Researcher: The target is an Rrf2 family protein from Lentisphaera: MRLNLKTDYALRILLHAAKNKEKLITSTEVSERYNITQANVTQIVNALKKKGYLNVKRGRYGGGFTLSDPPEEMRIGNIIKDIEPDLDLVQCFNNERNTCPVIDSCKLAGLMYSGLNAFLEKMNEQTLADII

The starting nanobody, numbered sequentially, is: QVQLVESGGGLVQAGGSLRLSCAASGAIDSLLRMTWFRQAPGKEREFVAAVNLRSGILTYLPSVKGRFTISRDNAKNTVYLQMSSLKPEDTAVYYCGGVEGGYIKDEEDYDYWGQGTQVTVSS

Predicted complex (target, then binder):
């Protein structure tokens, strides 16, 4: 199973913000600390703002961002589910087509989704605050 | 501009239940969070519970956690506070606040407020 690299970066950005919740976090400090391009940091921060995880503030000498909610309430599995664009482990349908053409393939899809849910449930045992 | 209207307050015996409603109207797509605060006579306004409308994160004041539940009905643009096991110290005017961005506890960050609804819990 593979998570998008942007999901890993998003979690690192949120963890950094949780560790530093008393100050405004800049895209530059994140880019330098985690070796992520400035463009990727900006894209991920905007996605996190849209999902309600970050507040983005503009400033004359350095805009930045902060967490929107207490890190004690931010479950890791729920964050992964919100951010990861492709949690579809098996393509059974489609385009309308798509769809599972054989029963063994449907059972495999069911097993794959059960494994994904177990992964997300395990991740949900922890919050951002638990893994600072 | 967002308008918030609370309802559902009243008089209830200790141990009883009430459900408060906060209906939002206007430019509601801009809201990040809707929050219940309360203010007892002579006291400062106190955070009670919030829902982040974008992430779904729920947050509660520790003294009400387990007794109060915040929820929402997106079709009606309404947030509810289900209050159970009510105690006399829960007596207050309950306010609904709305914010487009900012941290959850800081009432000065809230852009919109309702008029409040009285909850009185008798012993």
């Amino acid at each position: 199973m593979r998570l998008n690299l942007k999901t890993d970066y998003a979690l690192r950005i949120l963890l950094h913000a949780a560790k530093n919740k008393e100050k405004l976090i800049t895209s530059t400090e994140v880019s330098e600390r985690y070796n992520i391009t400035q463009a990727n940091v900006t894209q991920i921060v905007n996605a996190l703002k849209k999902k309600g995880y970050l507040n983005v503030k503009r400033g004359r000498y350095g805009g930045g961002f902060t967490l929107s909610d207490p890190p004690e309430e931010m479950r890791i599995g729920n964050i992964i589910k919100d951010i990861e664009p492709d949690l579809d482990l098996v393509q059974c349908f489609n385009n309308e087509r798509n769809t599972c053409p054989v029963i063994d393939s449907c059972k495999l899809a069911g097993l794959m989704y059960s494994g994904l849910n177990a992964f997300l449930e395990k991740m949900n045992e922890q919050t951002l605050a638990d893994i600072i | 501009q967002v308008q918030l209207v609370e309802s559902g307050g009243g008089l209830v015996q200790a141990g009883g239940s009430l459900r408060l409603s906060c209906a939002a109207s206007g430019a509601i797509d801009s809201l990040l969070r809707m929050t219940w605060f309360r203010q007892a006579p002579g006291k400062e306004r106190e955070f009670v519970a919030a829902v982040n409308l974008r992430s779904g994160i729920l947050t509660y004041l520790p003294s009400v956690k387990g007794r109060f539940t915040i929820s929402r009905d997106n079709a009606k643009n309404t947030v509810y506070l289900q209050m159970s096991s009510l105690k006399p110290e829960d007596t207050a005017v309950y306010y609904c606040g709305g914010v487009e961005g900012g941290y959850i506890k800081d009432e000065e960050d809230y852009d919109y407020w309702g008029q409040g609804t009285q909850v009185t819990v008798s012993s």

Modeller: Every structure and effect on binding here is a computed prediction, not a measurement.

Researcher: Does R54P+I57S improve the binder's affinity?

Modeller: No, predicted affinity drops sharply. In the binder's CDR2, Arg54 hydrogen-bonds to the target's Lys49 backbone, and Ile57 rests against target Tyr53, Asp69 and Glu73. The variant has no reliable pose. Proline may distort the loop, while serine offers less packing surface.

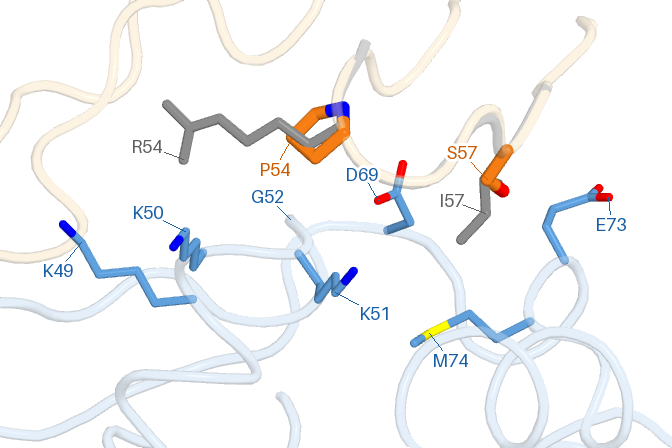
R54P+I57S overlaid on the starting pose near target Lys49, Gly52 and Asp69, with old side chains gray, new ones orange and target residues blue. Each close-up shows one of several predicted models, with close polar atoms joined by dashes; only those that persist from model to model count as bonds in the text.

Researcher: Is binding enhanced by S55D+G102A?

Modeller: No, predicted binding is greatly diminished. Binder Ser55 and Gly102 use their backbones to hydrogen-bond with target Lys51 and Asn55, respectively. The variant cannot be placed confidently; added charge or bulk may disturb these close approaches.

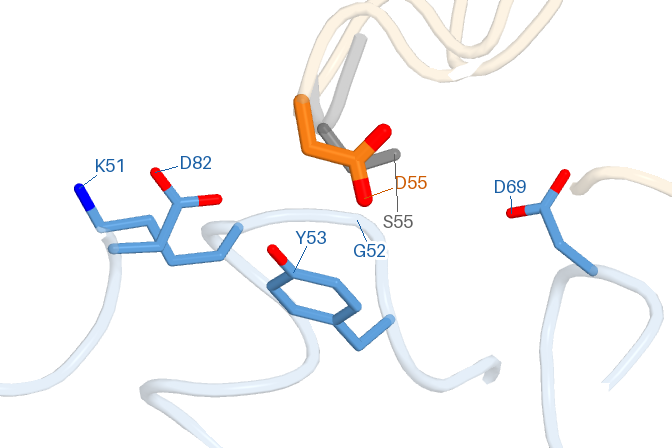
S55D overlaid on the earlier pose, near target Lys51, Tyr53 and Asp82.

Researcher: How does R54K+G101N alter the interaction?

Modeller: The predicted interaction is enhanced, and this becomes the working design. Binder Lys54 gives up arginine's bond to target Lys49 but lies against Lys51 and Gly52. In CDR3, Gly101 only grazes target Asn55, whereas Asn101 packs against it and hydrogen-bonds to the target's Val56 backbone. Binder Tyr103 also gains contact with target Ser68 and Pro70. CDR3 may be better seated, though either edit could be responsible.

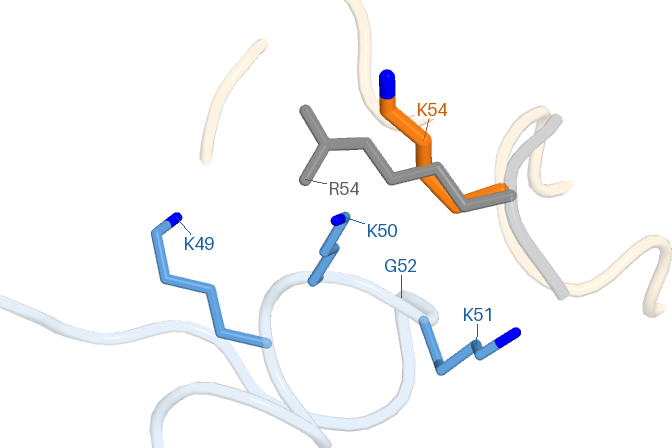
R54K beside target Lys49, Lys51 and Gly52.

Researcher: Does L58R+N101M+G102S damage the interface?

Modeller: Yes, binding is expected to suffer badly, and no dependable pose emerges. Binder Leu58 only brushes target Glu73, but Asn101 and Gly102 hold the target strand at Asn55 and Val56. Crowding at the glycine position is one possible cause.

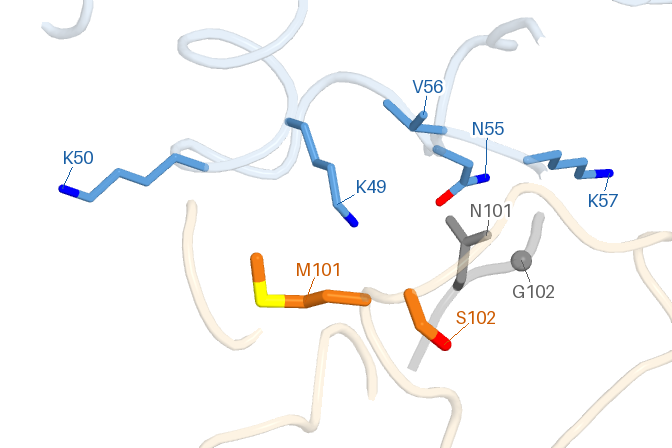
N101M+G102S overlaid on the earlier pose, near target Asn55, Val56 and Lys57.

Researcher: Does S55N+K105D+E107P improve affinity?

Modeller: Yes, predicted affinity improves, and all three edits join the working design. Binder Ser55 bonds backbone to backbone with target Lys51; Asn55 bonds to the backbones of both Lys51 and Gly52, still touching target Tyr53. An amide plausibly suits this exposed backbone. Binder positions 105 and 107 make no steady contact before or after, but could act through charge or loop shape. Elsewhere, binder Thr59 trades target Glu73 for Pro70, and binder Tyr103 trades Ser68 and Asp69 for Thr66.

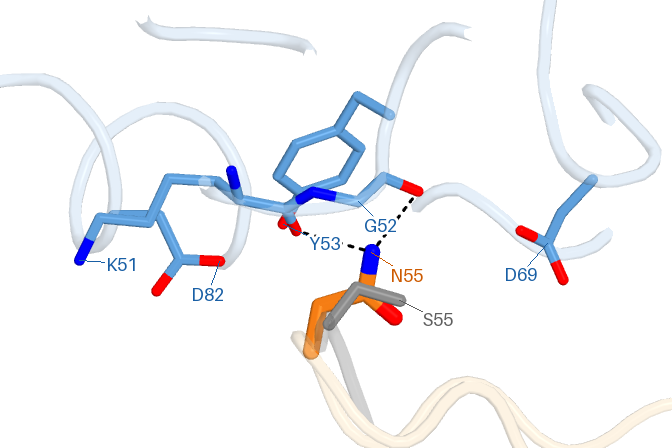
S55N beside target Lys51, Gly52 and Tyr53.

Researcher: Is binding enhanced by N52Q+N55R?

Modeller: No, it is predicted to be much diminished. Both binder asparagines hydrogen-bond to the target's Gly52 backbone, and Asn52 also bonds to target Asp69. Longer side chains may overshoot these partners, though the variant's placement is uncertain.

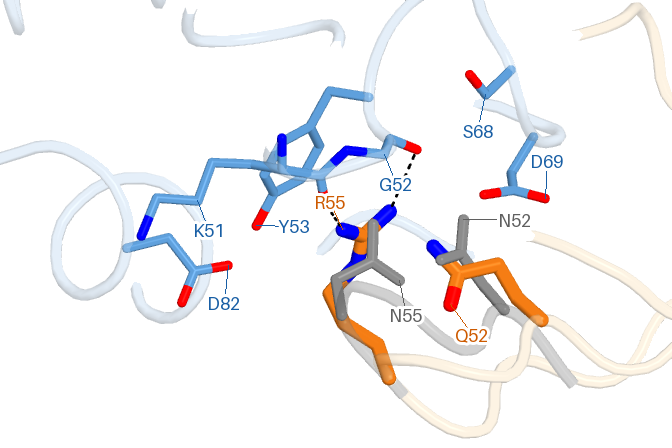
N52Q+N55R near target Lys51, Gly52 and Asp69.

Researcher: State how I57L+L58F+T59Y alters the interaction.

Modeller: The modelled interaction is greatly diminished, with no trustworthy pose. In the working design, Ile57 meets target Asp69 and Met74, Leu58 skims Glu73, and Thr59 meets Pro70. Different branching and two added rings may fit this target surface poorly.

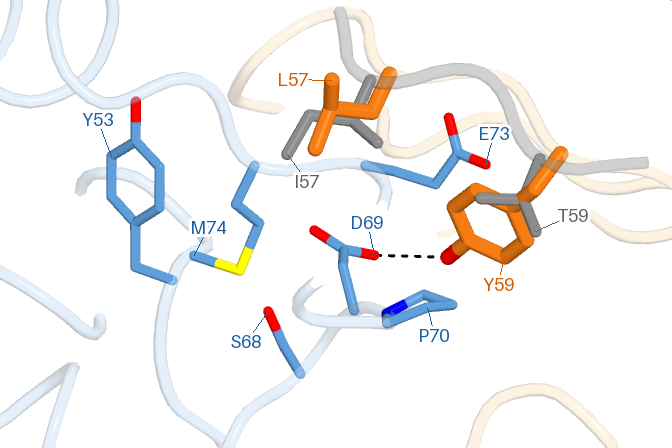
I57L+T59Y near target Asp69, Pro70 and Met74.

Researcher: Does N52L+N101M damage the interface?

Modeller: Yes, predicted binding suffers heavily, and the pose becomes unreliable. Leucine cannot reproduce binder Asn52's hydrogen bonds to target Gly52 and Asp69, and methionine lacks the amide that binder Asn101 offers target Val56. This round cannot separate the two.

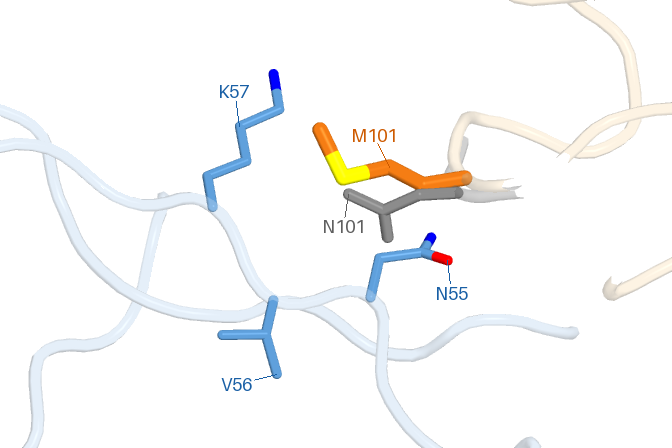
N101M overlaid on the earlier pose, beside target Asn55 and Val56.

Researcher: Does R33P+Y103S improve affinity?

Modeller: No, computed affinity drops steeply. Arg33, in the binder's CDR1, forms a salt bridge with target Asp69 and bonds to the Ser68 backbone, while binder Tyr103 leans on target Thr66. The variant has no clear pose, plausibly because proline can replace neither of arginine's interactions.

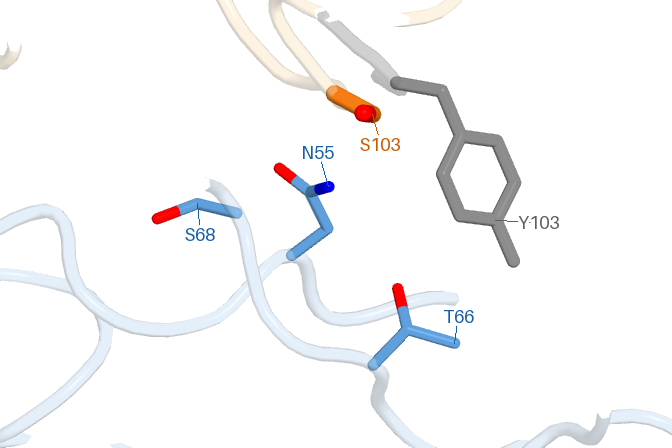
Y103S overlaid on the earlier pose, near target Thr66 and Ser68.

Researcher: Is binding enhanced by R33K+N55H+I57Y?

Modeller: No, expected binding is far weaker, and the new contacts are uncertain. Lysine keeps the charge facing target Asp69 but lacks arginine's spread of hydrogen-bond donors. Rings at binder positions 55 and 57 may also crowd the target around Gly52 and Met74.

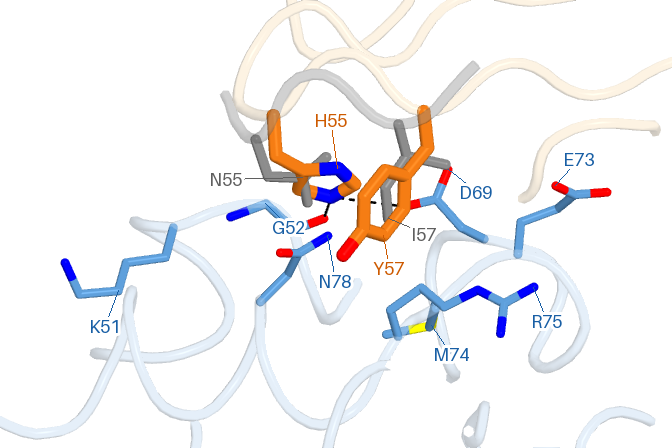
N55H+I57Y near target Gly52, Asp69 and Met74.

Researcher: How does N55P+N101G alter the interaction?

Modeller: The predicted interaction is severely diminished, without a convincing pose. The edits remove asparagines that bond to the target backbone at Lys51, Gly52 and Val56. Since the starting design accommodates Gly101, proline's constraint on CDR2 is the likelier cause.

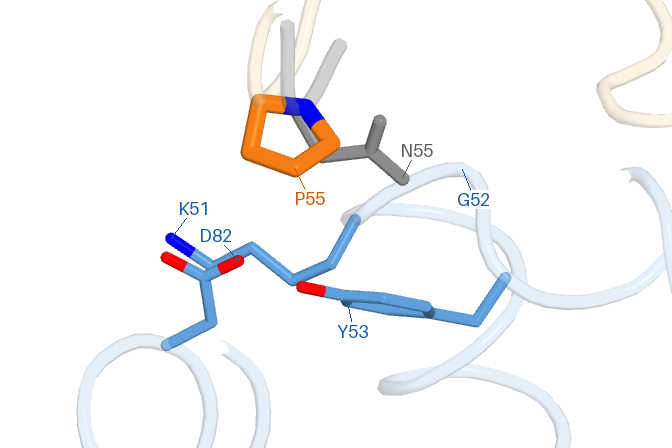
N55P overlaid on the earlier pose, beside target Lys51, Gly52 and Tyr53.

Researcher: Does I57Y+L58P damage the interface?

Modeller: Yes, modelled binding suffers greatly, and the binder's position is unresolved. Tyrosine may be too large for Ile57's place against target Asp69 and Met74. Binder Leu58 hardly reaches the target, but proline there could bend the neighbouring backbone.

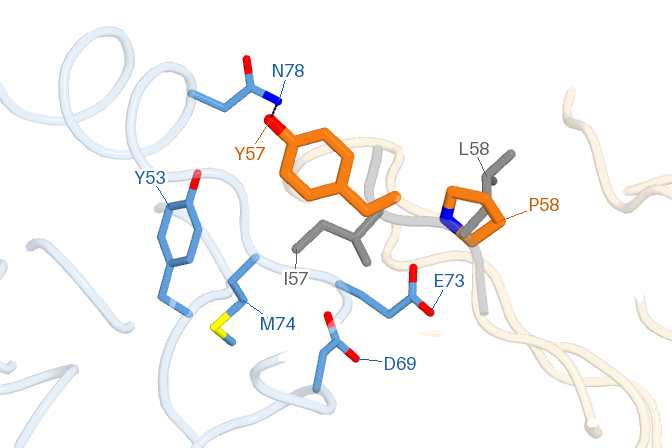
I57Y+L58P near target Tyr53, Asp69, Glu73 and Met74.

Researcher: Does N101M+Y103T improve affinity?

Modeller: No, predicted affinity is about steady, so the working design stays. Binder Met101 loses the hydrogen bond but packs against target Asn55 and Val56. Binder Thr103 loses tyrosine's contact with target Thr66, while binder Ile57 gains target Tyr53 and Ile104 gains Asp69. New packing may offset the losses. Methionine's tolerance here suggests that its companion edits drove the earlier drops.

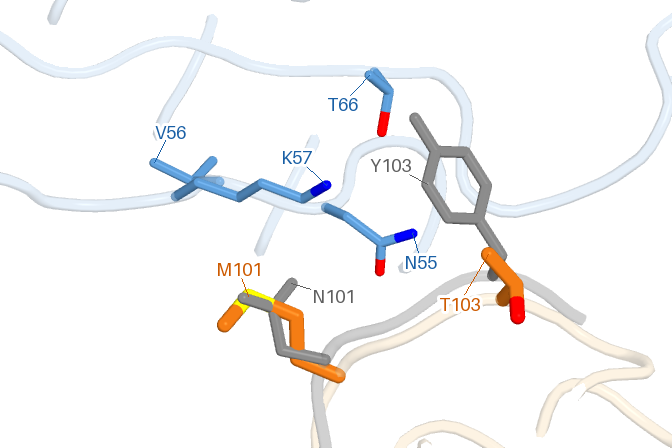
N101M+Y103T beside target Asn55, Val56 and Thr66.

Researcher: Is binding enhanced by N55D+L58M?

Modeller: No, computed binding is greatly diminished, with no settled pose. Aspartate lacks the amide donor that binder Asn55 can offer the target's Lys51 and Gly52 backbones, and nearby target Asp82 may repel it. Binder position 58 is peripheral, though methionine could contribute.

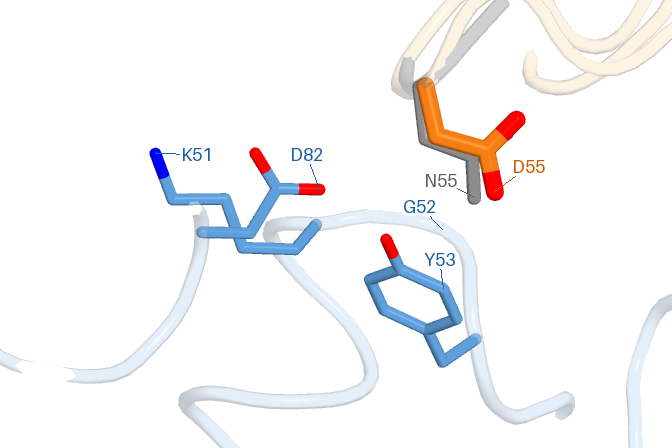
N55D overlaid on the earlier pose, near target Lys51, Gly52 and Asp82.

Researcher: State how N55I+I57Y alters the interaction.

Modeller: The interaction is predicted to weaken greatly, and placement is again doubtful. Isoleucine's side chain cannot hydrogen-bond to target Lys51 or Gly52, and tyrosine may disrupt the packing against target Asp69 and Met74.

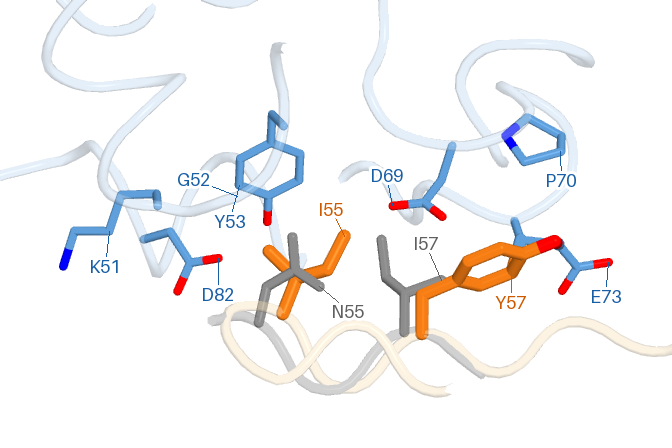
N55I+I57Y near target Gly52, Tyr53 and Asp69.

Researcher: Does L58I+I104P damage the interface?

Modeller: No, it is predicted to benefit binding, and both edits are kept. Binder Ile58 grazes target Glu73 as leucine does, and Pro104 takes over isoleucine's contact with target Pro70, so these contacts do not explain the gain. Nearby, binder Ile57 picks up target Tyr53, binder Tyr103 moves from Thr66 to Ser68 and Asp69, and binder Thr59 releases Pro70. Proline may steady CDR3 in a favourable shape, but neither edit is isolated.

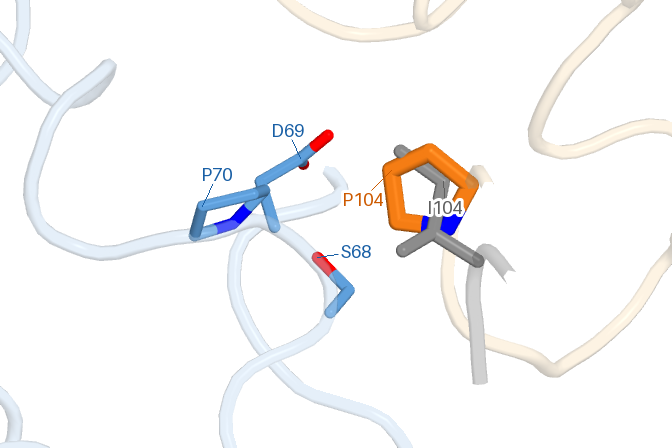
I104P beside target Ser68, Asp69 and Pro70.

Researcher: Which design is best overall?

Modeller: The one carrying R54K+S55N+L58I+G101N+I104P+K105D+E107P, which has a confidently modelled interface and is predicted to bind far better than the start: QVQLVESGGGLVQAGGSLRLSCAASGAIDSLLRMTWFRQAPGKEREFVAAVNLKNGIITYLPSVKGRFTISRDNAKNTVYLQMSSLKPEDTAVYYCGGVENGYPDDPEDYDYWGQGTQVTVSS

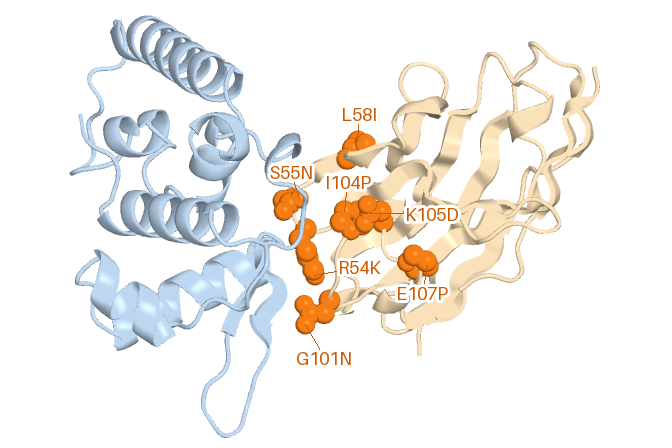
The final complex, with the target pale blue, the binder pale orange and side chains that differ from the start as orange spheres.

Researcher: What does this target want from a binder?

Modeller: The predictions favour hydrogen bonds to its exposed backbone and to Asp69, surrounded by close packing. On the binder, that means arginine at 33 for the salt bridge, asparagines at 52 and 55 around target Gly52, and isoleucine at 57 against target Tyr53, Asp69, Glu73 and Met74. Binder Leu32 and Lys54 add packing at target Gly52.

In CDR3, they favour glycine at 102 against the target strand, with Tyr103 and Pro104 covering the target loop from Ser68 to Pro70. Binder Asn101 suits the strand, though methionine is tolerated there alongside Thr103.

They argue against replacing binder Arg33, Asn52, Ile57 or Gly102, even conservatively, and against acidic, bulky or proline residues at binder position 55. Every such loss involves combined edits, so these cautions are inferences from recurring patterns.